Researcher: The target is a DUF2829 domain-containing protein from Streptomyces. Its sequence: MQALAEQAKHREEGMLHPTVDSMDYSEALRALKSGCCITRASWLEPGKYVYWVPPSSKRTPDGEVRDFVGYAVFVRPHKGERGGAEPWLPSFDALNADDWEIVDFGT

The starting antibody Fv: VH: EVQLVQSGAEVKKPGESLKISCKGSGYDFLFSWIGWVRQMPGKGLEWMGIIFPLASYIKYSPSFQGQVTISADKSITTAYLQWSSLKASDTAMYYCARLDFYNGRRTAHWGQGTLVTVSS VL: DIVMTQTPLSSPVTLGQPASISCRSSQSLVDFLGRTELYWLQQRPGQPPRLLIYEVSKRASGVPDRFSGSGAGTDFTLKISRVEAEDVGVYYCMQFLNQRLTFGGGTKVEIK

A model of the two together, with the target as the first chain:
């Protein structure tokens, strides 16, 4: 009882962090398409995140305007000198994850 | 038909606590930002904070950080604004607003307002 | 937070004449997708605010075409081409960059 009470207290103190509840991927994807940036608690390197580019209409090299689907972008701010960003598809690990969180880039 | 229905007017004394509500319907409550806005008598609009209800992800205006608590109850699609100790300067009209400015149609919907009067 | 400065504070206007309201932001309102996060709200006496214009110049549903928005960079304008009695109220510019709201101080439009 004492040990469980101590663990509950430490969990509660950790959960006093100000930002977010964890999400599974289906919830995270909905948040992502709603304009939130998302990250995983298990990503150890700070600043990694995913954002969404909504559908748009753009000209392709054949000169025609085409409807582009929306897509996700994965950002690694500490990759190389300037950081990296790439179009992203979730791995099966990402699809099965339940440690997704919303991330904010304030002012 | 999107609706935001706020709790009724409140008359309180300084030092009392208060929790006012904003119930959303007709849209996907969990996946839209809900903002709280103060309007002091005869004054303009001031942002207090917003919440993304699904994740209880909250951003506060610097002026209101630590002064109020924003929360939501997902099961009844309701957002809350609460004070632990009201001041006379908290006398104002308080609006909730649903903001959906990403992907698809750009819309905003406002509650009818909750008048809070704090006087001795 | 981004400061929104609105002028004039009051705009008394003769019925049928134009009104023009200016808003200046303390920094660019362009988001990472190239969209400008500038909005105009109308608040009629005794009513909650209502969305009038989004993305600088796009009219919200049900808004008459006498309302128009323009601007670039940090300077924005709302115009009412012919003021009607129902247009009396306070107008606010609003920004929503990075899900943080700030409002201009408001401009009261009233009939002379």
């Amino acid at each position: 009882m004492q040990a469980l009470a101590e663990q509950a207290k430490h969990r509660e103190e950790g959960m006093l962090h100000p930002t977010v509840d964890s999400m599974d991927y289906s919830e995270a994807l909905r948040a992502l398409k709603s304009g939130c940036c998302i990250t995983r608690a298990s990503w150890l390197e700070p600043g990694k995140y995913v954002y969404w580019v909504p559908p748009s209409s753009k000209r392709t090299p054949d000169g025609e305007v085409r409807d582009f689907v929306g897509y996700a972008v994965f950002v690694r701010p500490h990759k190389g000198e300037r950081g990296g960003a790439e179009p992203w598809l979730p791995s099966f690990d990402a699809l099965n994850a339940d440690d997704w969180e919303i991330v904010d880039f304030g002012t | 038909e999107v609706q935001l229905v706020q709790s009724g007017a409140e008359v309180k004394k300084p030092g009392e606590s208060l929790k006012i509500s904003c119930k959303g319907s007709g849209y996907d409550f969990l996946f839209s930002w809900i903002g709280w806005v103060r309007q002091m008598p005869g004054k303009g609009l001031e942002w207090m904070g917003i919440i993304f209800p699904l994740a209880s992800y909250i951003k506060y205006s610097p002026s209101f950080q630590g002064q109020v608590t924003i929360s939501a109850d997902k099961s009844i699609t309701t957002a809350y604004l609460q004070w632990s100790s009201l001041k006379a300067s908290d006398t104002a009209m308080y609006y909730c607003a649903r903001l959906d400015f990403y992907n698809g149609r750009r819309t905003a919907h406002w509650g009818q307002g909750t008048l809070v009067t704090v006087s001795s | 937070d981004i400061v929104m400065t609105q002028t004039p504070l009051s705009s008394p206007v003769t019925l049928g004449q134009p009104a023009s309201i200016s808003c200046r932001s303390s920094q660019s309102l362009v988001d990472f997708l190239g969209r400008t996060e500038l909005y105009w709200l109308q608040q009629r006496p005794g009513q909650p605010p209502r969305l009038l214009i989004y993305e600088v110049s796009k009219r919200a549903s049900g808004v008459p075409d006498r309302f128009s928005g323009s601007g670039a960079g940090t300077d924005f304008t709302l115009k009412i081409s012919r003021v009607e009695a129902e247009d009396v109220g306070v107008y606010y510019c609003m920004q929503f960059l990075n899900q943080r709201l700030t409002f201009g101080g408001g401009t009261k439009v009233e009939i002379k």

Where is the site?

Modeller: It spans the target's helix from Glu27 to Ser34, plus nearby strands and loops. Numbering is sequential along each chain; binder residues carry VH or VL, and all others are the target's. Every structure and binding effect here is computed, not measured.

Researcher: VH Phe31 contacts Glu27, Arg30 and Ser34; VH Ala55, Asp21 and Ile102; VL Phe32, Tyr51. What is the effect of VH phenylalanine 31 to leucine, VH alanine 55 to asparagine and VL phenylalanine 32 to valine?

Modeller: Negative, by prediction. No reliable pose emerges to explain why. The start remains our reference, the best design so far.

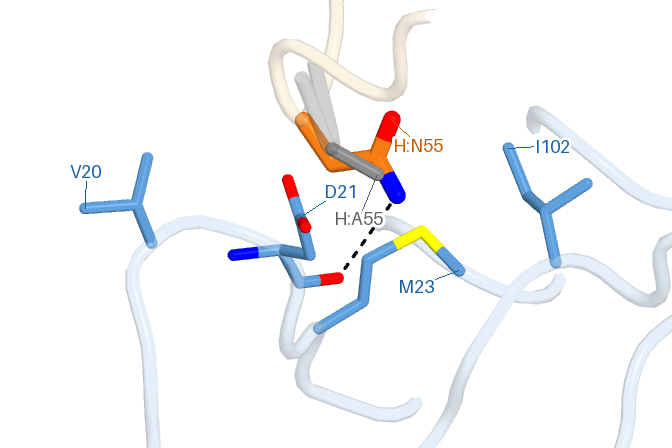
VH alanine 55 to asparagine near Asp21 and Ile102, with the old side chain gray, the new orange and the target blue. The close-ups each come from a single predicted structure, whose polar contacts are dashed; a bond that most other predictions lack is treated as absent in the text.

Researcher: VH Tyr57 rests against Thr19, Ile102 and Asp104. Rate VH tyrosine 57 to proline with, at the helix, VH phenylalanine 31 to lysine.

Modeller: Neutral, most likely, so the reference stays. The proline keeps Ile102 and the lysine Arg30. A new salt bridge from VH Lys74 to Glu27 may offset lost packing.

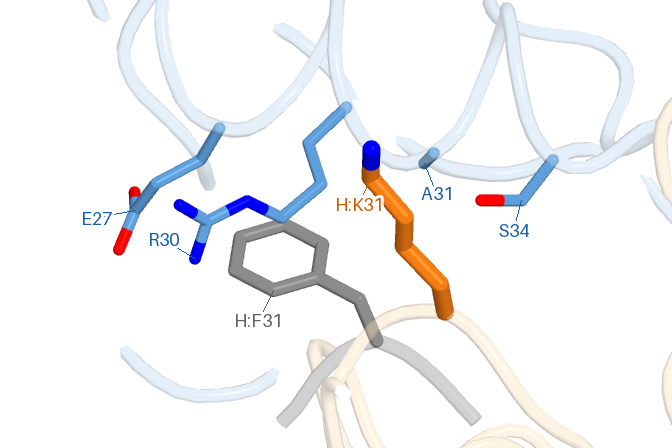
VH phenylalanine 31 to lysine near Glu27 and Arg30.

Researcher: VH Phe101 has no stable contact, and VL Gln99 grazes Gly35. VH phenylalanine 101 to threonine with VL glutamine 99 to histidine: good idea or bad?

Modeller: Good; predicted affinity rises sharply, and this becomes the reference. The threonine hydrogen-bonds to Ser34's backbone, the histidine to Gly35's, and VH Asn103 gains a bond to Trp52. Together they may satisfy exposed polar groups around the helix end.

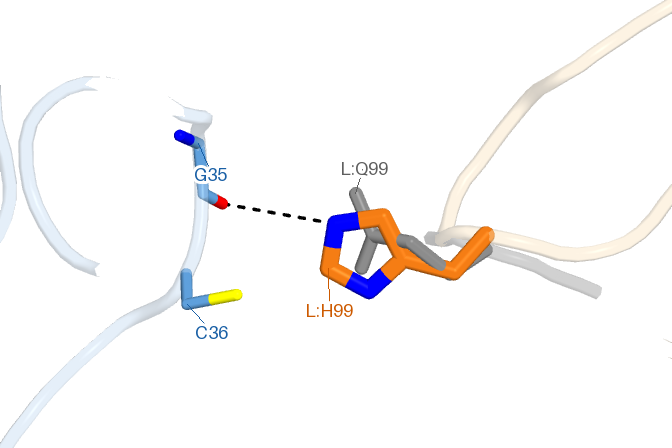
VL glutamine 99 to histidine near Gly35 and Cys36.

Researcher: VH Asn103 bonds to Lys33 and Trp52 and touches Pro55; VH Tyr57 covers Ile102 and Asp104. What are VH tyrosine 57 to alanine and VH asparagine 103 to tyrosine likely to do?

Modeller: Likely diminish binding greatly. Alanine hardly reaches the target, and the new tyrosine presses against Trp52 without bonding. VL His99 also loses its bond. Added bulk apparently cannot repay these losses.

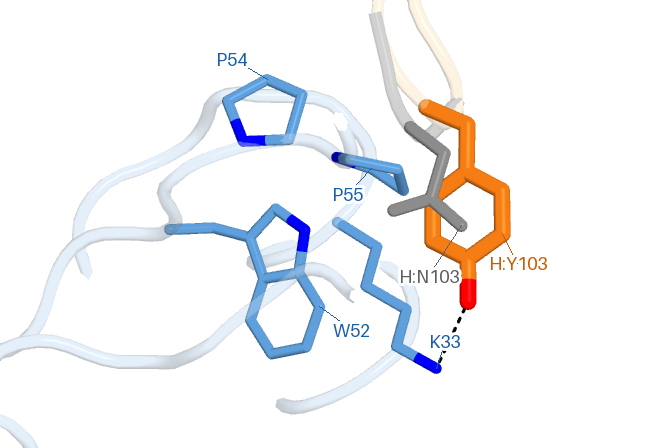
VH asparagine 103 to tyrosine near Lys33, Trp52 and Pro55.

Researcher: VH Pro53 has no lasting contact, VH Lys59 pairs with Asp104, and VH Asn103 bonds to Trp52. Should VH proline 53 to leucine, lysine 59 to arginine and asparagine 103 to aspartate be avoided?

Modeller: Together, yes; predicted binding drops. Contacts at all three positions are unchanged, leaving the decline unexplained.

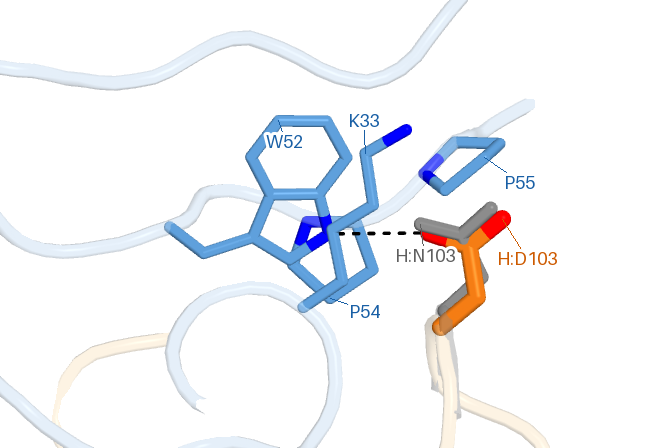
VH asparagine 103 to aspartate near Lys33 and Trp52.

Researcher: Take VH tyrosine 57 to aspartate, VH asparagine 103 to aspartate and VL histidine 99 to phenylalanine, replacing partners of Asp104, Trp52 and Gly35 respectively. Does this variant keep, gain or lose binding?

Modeller: It is likely to lose heavily. The pose is uncertain, though a carboxylate beside Asp104 could be repelled.

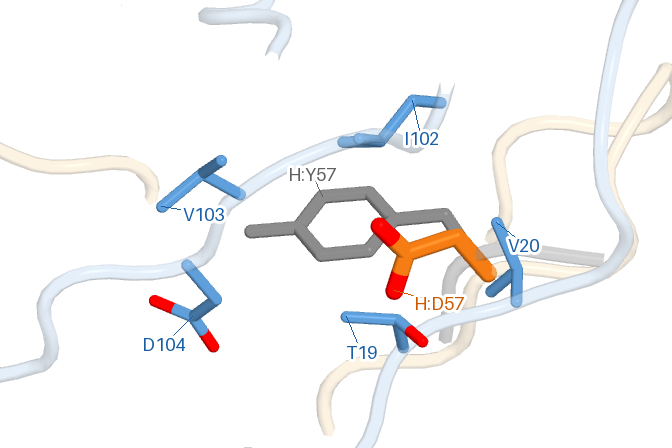
VH tyrosine 57 to aspartate near Ile102 and Asp104.

Researcher: VH Phe31 leans on Arg30, and VH Ala55 on Ile102. Is VH phenylalanine 31 to tyrosine with alanine 55 to lysine positive, negative or null?

Modeller: Null, as modelled; neither is kept. The tyrosine adds Glu27, and the lysine lies against Asp21 and Met23, but VH Ser56 loses its Asp21 bond. These changes may cancel.

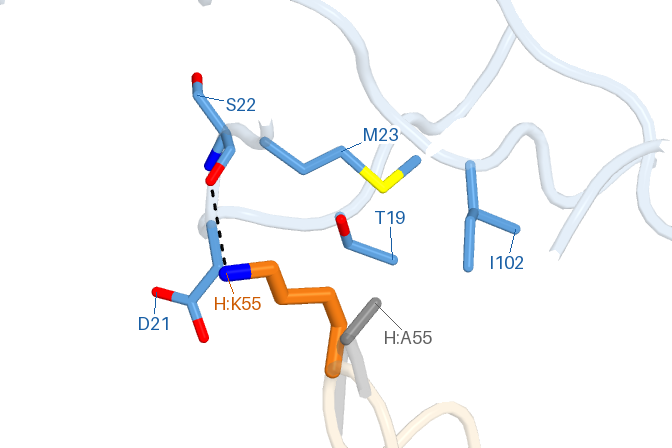
VH alanine 55 to lysine near Asp21 and Met23.

Researcher: VH Leu54 touches Met23 and Glu27; VH Tyr57, Ile102 and Asp104; VL His99, Gly35. Rate VH leucine 54 to valine, VH tyrosine 57 to leucine and VL histidine 99 to tryptophan.

Modeller: Beneficial, most likely, and all three enter the reference. Valine keeps both partners, leucine keeps Asp104, and tryptophan lies over Gly35. Glycine leaves its backbone accessible, which may suit a broad ring, but no mutation is isolated.

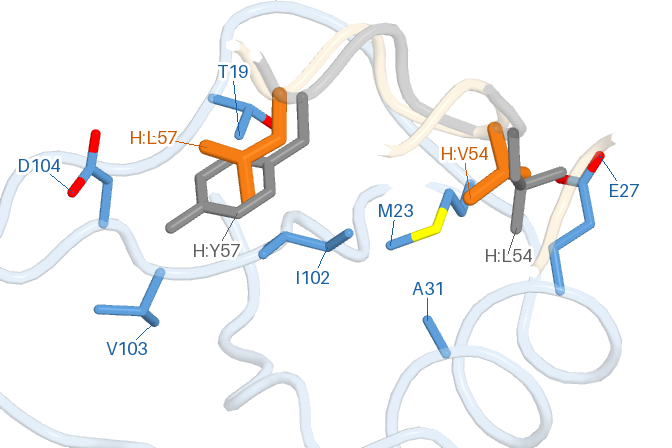
VH tyrosine 57 to leucine and leucine 54 to valine near Met23, Glu27 and Asp104.

Researcher: With those contacts in place, and VH Lys59 paired with Asp104, is VH valine 54 to leucine, leucine 57 to tyrosine and lysine 59 to arginine a good idea or bad?

Modeller: Bad; predicted binding drops. The tyrosine regains Ile102 and the salt bridge persists, while VH Phe31 loses Glu27. The contacts offer no clear cause.

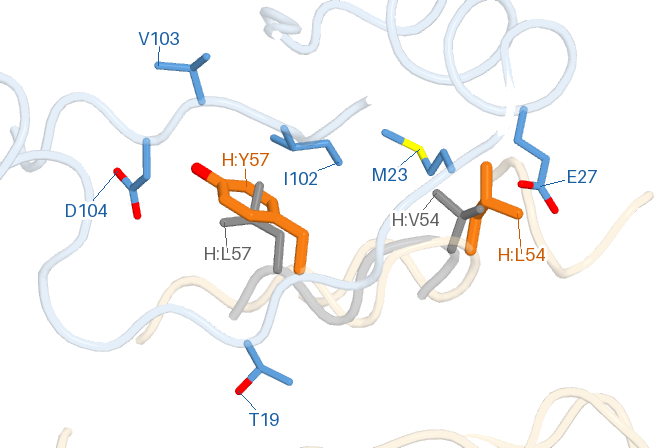
VH leucine 57 to tyrosine and valine 54 to leucine near Met23, Glu27 and Ile102.

Researcher: VH Phe31 meets Glu27 and Arg30; VH Asn103, Lys33, Trp52 and Pro55; VL Trp99, Gly35. What should VH phenylalanine 31 to tyrosine, VH asparagine 103 to aspartate and VL tryptophan 99 to glutamine do?

Modeller: Likely weaken binding severely. The tyrosine adds Ala31, but the aspartate only brushes Lys33 and the glutamine disengages, probably loosening the grip around the helix end.

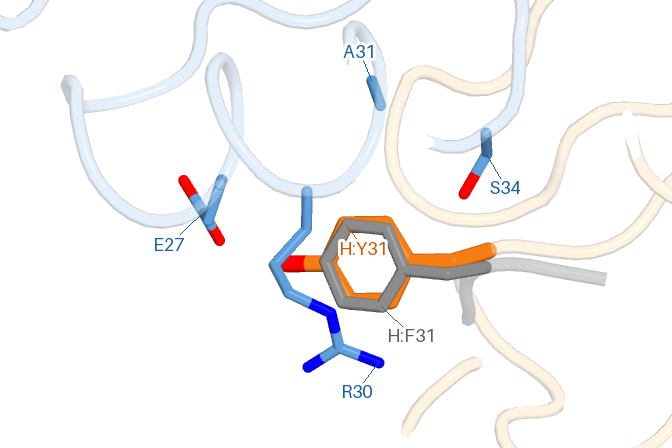
VH phenylalanine 31 to tyrosine near Glu27, Arg30 and Ala31.

Researcher: Should VH valine 54 to leucine with asparagine 103 to aspartate be avoided? The valine touches Met23 and Glu27; the asparagine bonds to Lys33 and Trp52.

Modeller: Yes, computed binding falls steeply. The pose shifts, the leucine only skims Val20 and Met23, and the aspartate loses steady contact. Aspartate lacks asparagine's side-chain hydrogen-bond donor, which may matter, although it keeps its contacts in an earlier variant.

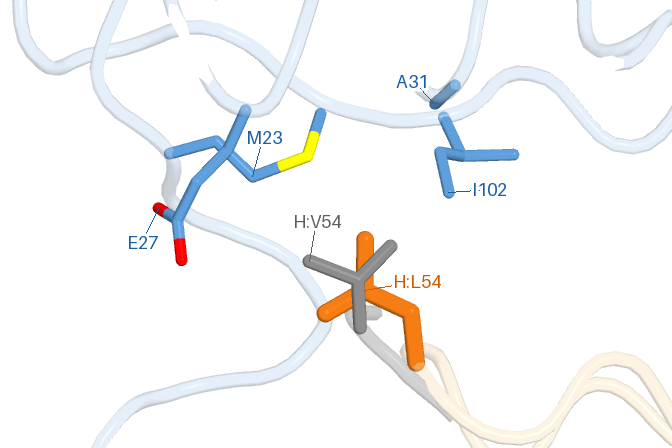
VH valine 54 to leucine near Met23 and Glu27.

Researcher: VH Phe52 sits against Ala31, Ser34, Cys36 and Ile102, and VH Thr101 bonds to Ser34. Would VH phenylalanine 52 to isoleucine with threonine 101 to arginine keep, gain or lose binding?

Modeller: Likely lose a great deal. Isoleucine retains only Ile102, arginine makes glancing contacts, and the binder shifts. This patch probably prefers a flat ring beside a small polar group.

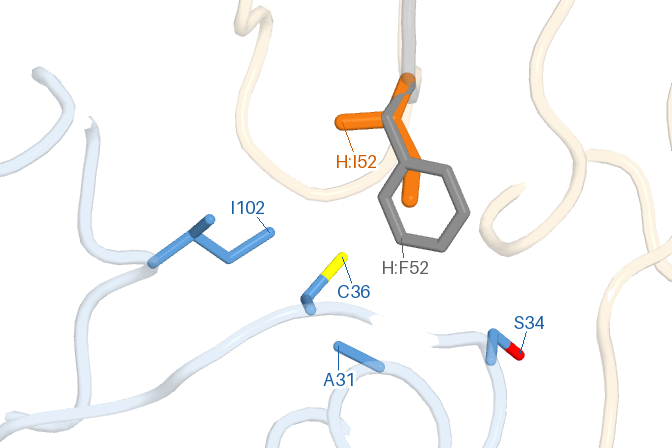
VH phenylalanine 52 to isoleucine near Ala31, Ser34, Cys36 and Ile102.

Researcher: What is the effect of replacing that same ring and Trp52's bonding partner, through VH phenylalanine 52 to leucine and asparagine 103 to glycine?

Modeller: Strongly negative, by prediction. Leucine scarcely reaches Cys36 and Ile102, and glycine only grazes Lys33. Lost packing and lost hydrogen bonds plausibly both contribute.

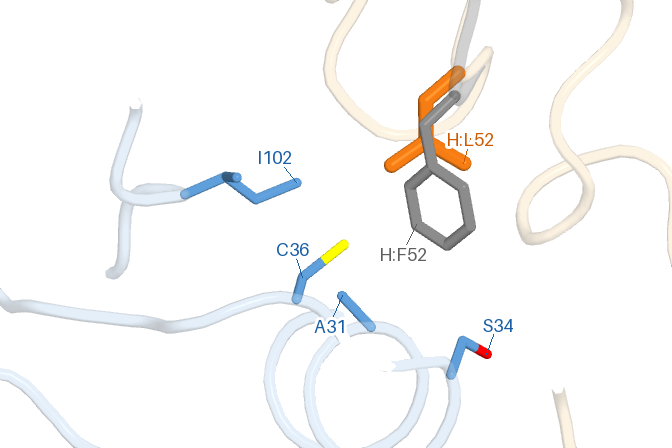
VH phenylalanine 52 to leucine near Cys36 and Ile102.

Researcher: VH Phe31 covers Glu27 and Arg30; VL Leu33, Val53 and Pro54. Rate VH phenylalanine 31 to glutamate with VL leucine 33 to tryptophan.

Modeller: Very harmful, most likely. The glutamate keeps no helix packing, making only a backbone bond to Ser34. The tryptophan trades Val53 for packing and a bond at Trp52. The new bonds seemingly cannot replace the original fit.

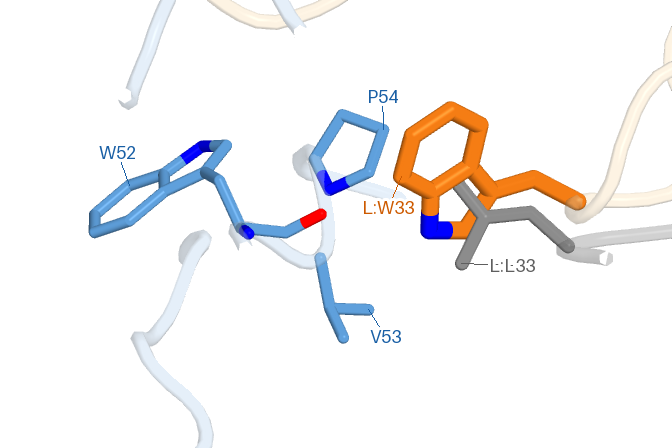
VL leucine 33 to tryptophan near Trp52, Val53 and Pro54.

Researcher: VH Phe31 has those same helix contacts, and VH Leu57 touches Asp104. VH phenylalanine 31 to tyrosine with leucine 57 to tyrosine: good idea or bad?

Modeller: Good; predicted affinity rises, giving a new reference. VH Tyr31 holds Glu27 and Arg30, while VH Tyr57 spans His17, Val20, Ile102 and Asp104, hydrogen-bonding to the last. That wider reach may help, but both mutations also appear in losing variants, so context matters.

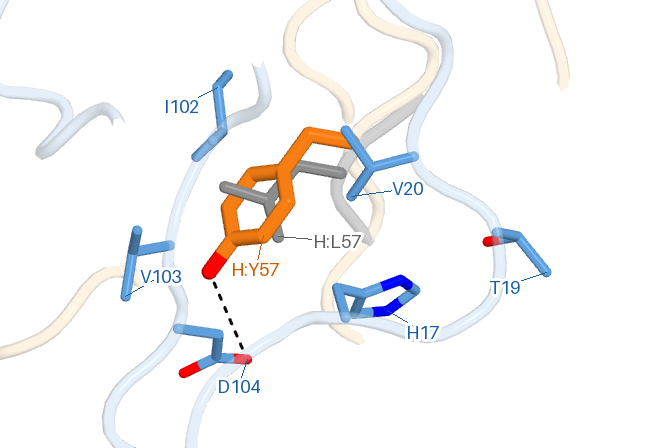
VH leucine 57 to tyrosine near His17, Val20, Ile102 and Asp104.

Researcher: Beside that wide-reaching tyrosine, VH Ile58 has no stable contact. What are VH tyrosine 57 to lysine and isoleucine 58 to tryptophan likely to do?

Modeller: Likely diminish binding. The lysine touches Ile102 and Asp104 without a salt bridge, and the tryptophan finds no partner. Asp21 loses its bonds to VH Ala55, Ser56 and Lys74, suggesting a disturbed loop.

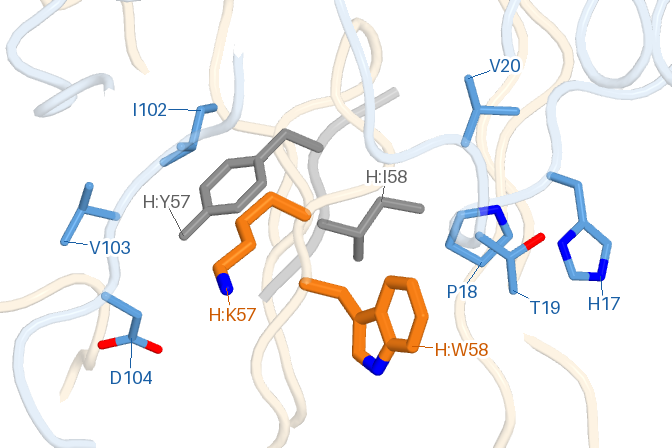
VH tyrosine 57 to lysine and isoleucine 58 to tryptophan near His17, Ile102 and Asp104.

Researcher: VH Ala55 and Ser56 bond to Asp21, the alanine also touching Met23 and Ile102; VH Asn103 bonds to Lys33 and Trp52. Should VH alanine 55 to arginine, serine 56 to histidine and asparagine 103 to glutamate be avoided?

Modeller: Yes, modelled binding drops sharply. The arginine bonds to the backbone of Asp21 and Ser22, but the histidine disengages and the glutamate misses Trp52. Short polar side chains probably fit these last two positions better.

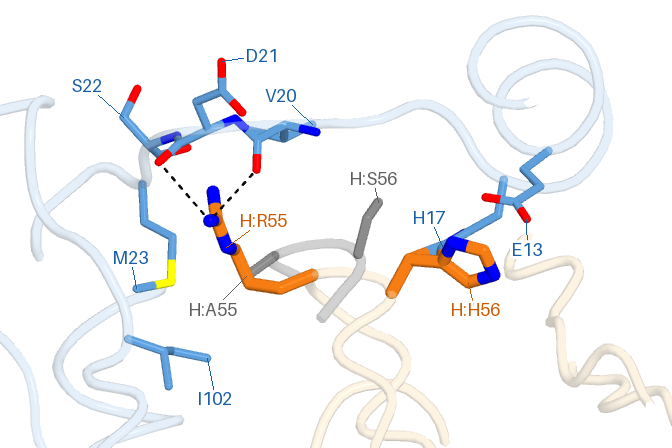
VH alanine 55 to arginine and serine 56 to histidine near Asp21, Ser22 and Met23.

Researcher: Which variant ranks highest overall?

Modeller: The current reference, predicted to bind far better than the start, with a confidently modelled interface. It carries VH phenylalanine 31 to tyrosine, VH leucine 54 to valine, VH phenylalanine 101 to threonine and VL glutamine 99 to tryptophan.

Its sequence: VH: EVQLVQSGAEVKKPGESLKISCKGSGYDFLYSWIGWVRQMPGKGLEWMGIIFPVASYIKYSPSFQGQVTISADKSITTAYLQWSSLKASDTAMYYCARLDTYNGRRTAHWGQGTLVTVSS VL: DIVMTQTPLSSPVTLGQPASISCRSSQSLVDFLGRTELYWLQQRPGQPPRLLIYEVSKRASGVPDRFSGSGAGTDFTLKISRVEAEDVGVYYCMQFLNWRLTFGGGTKVEIK

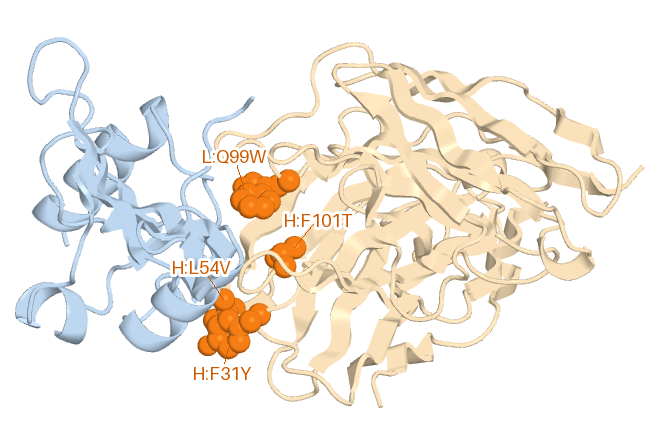
The final complex, target pale blue and binder pale orange, with side chains that differ from the start as orange spheres.

Researcher: What does this target want from a binder?

Modeller: The predictions favor aromatic rings at VH 31 over Glu27 and Arg30, VH 52 against Ala31, Ser34 and Cys36, and VL 99 over Gly35. Tyrosine suits VH 57 alongside VH Tyr31 and Val54, though that position tolerates alternatives.

They also favor compact polar residues: VH Thr101 for Ser34's backbone, VH Asn103 for Lys33 and Trp52, and VH Ser56 for Asp21. VH Asp28, Lys59 and Lys74 supply salt bridges to the target's Arg30, Asp104 and Asp21 respectively.

Because the mutations come in groups, individual blame is uncertain. Still, the predictions argue against aliphatic replacements at VH 52, acids at VH 31 or 57, and, most consistently, replacing VH Asn103.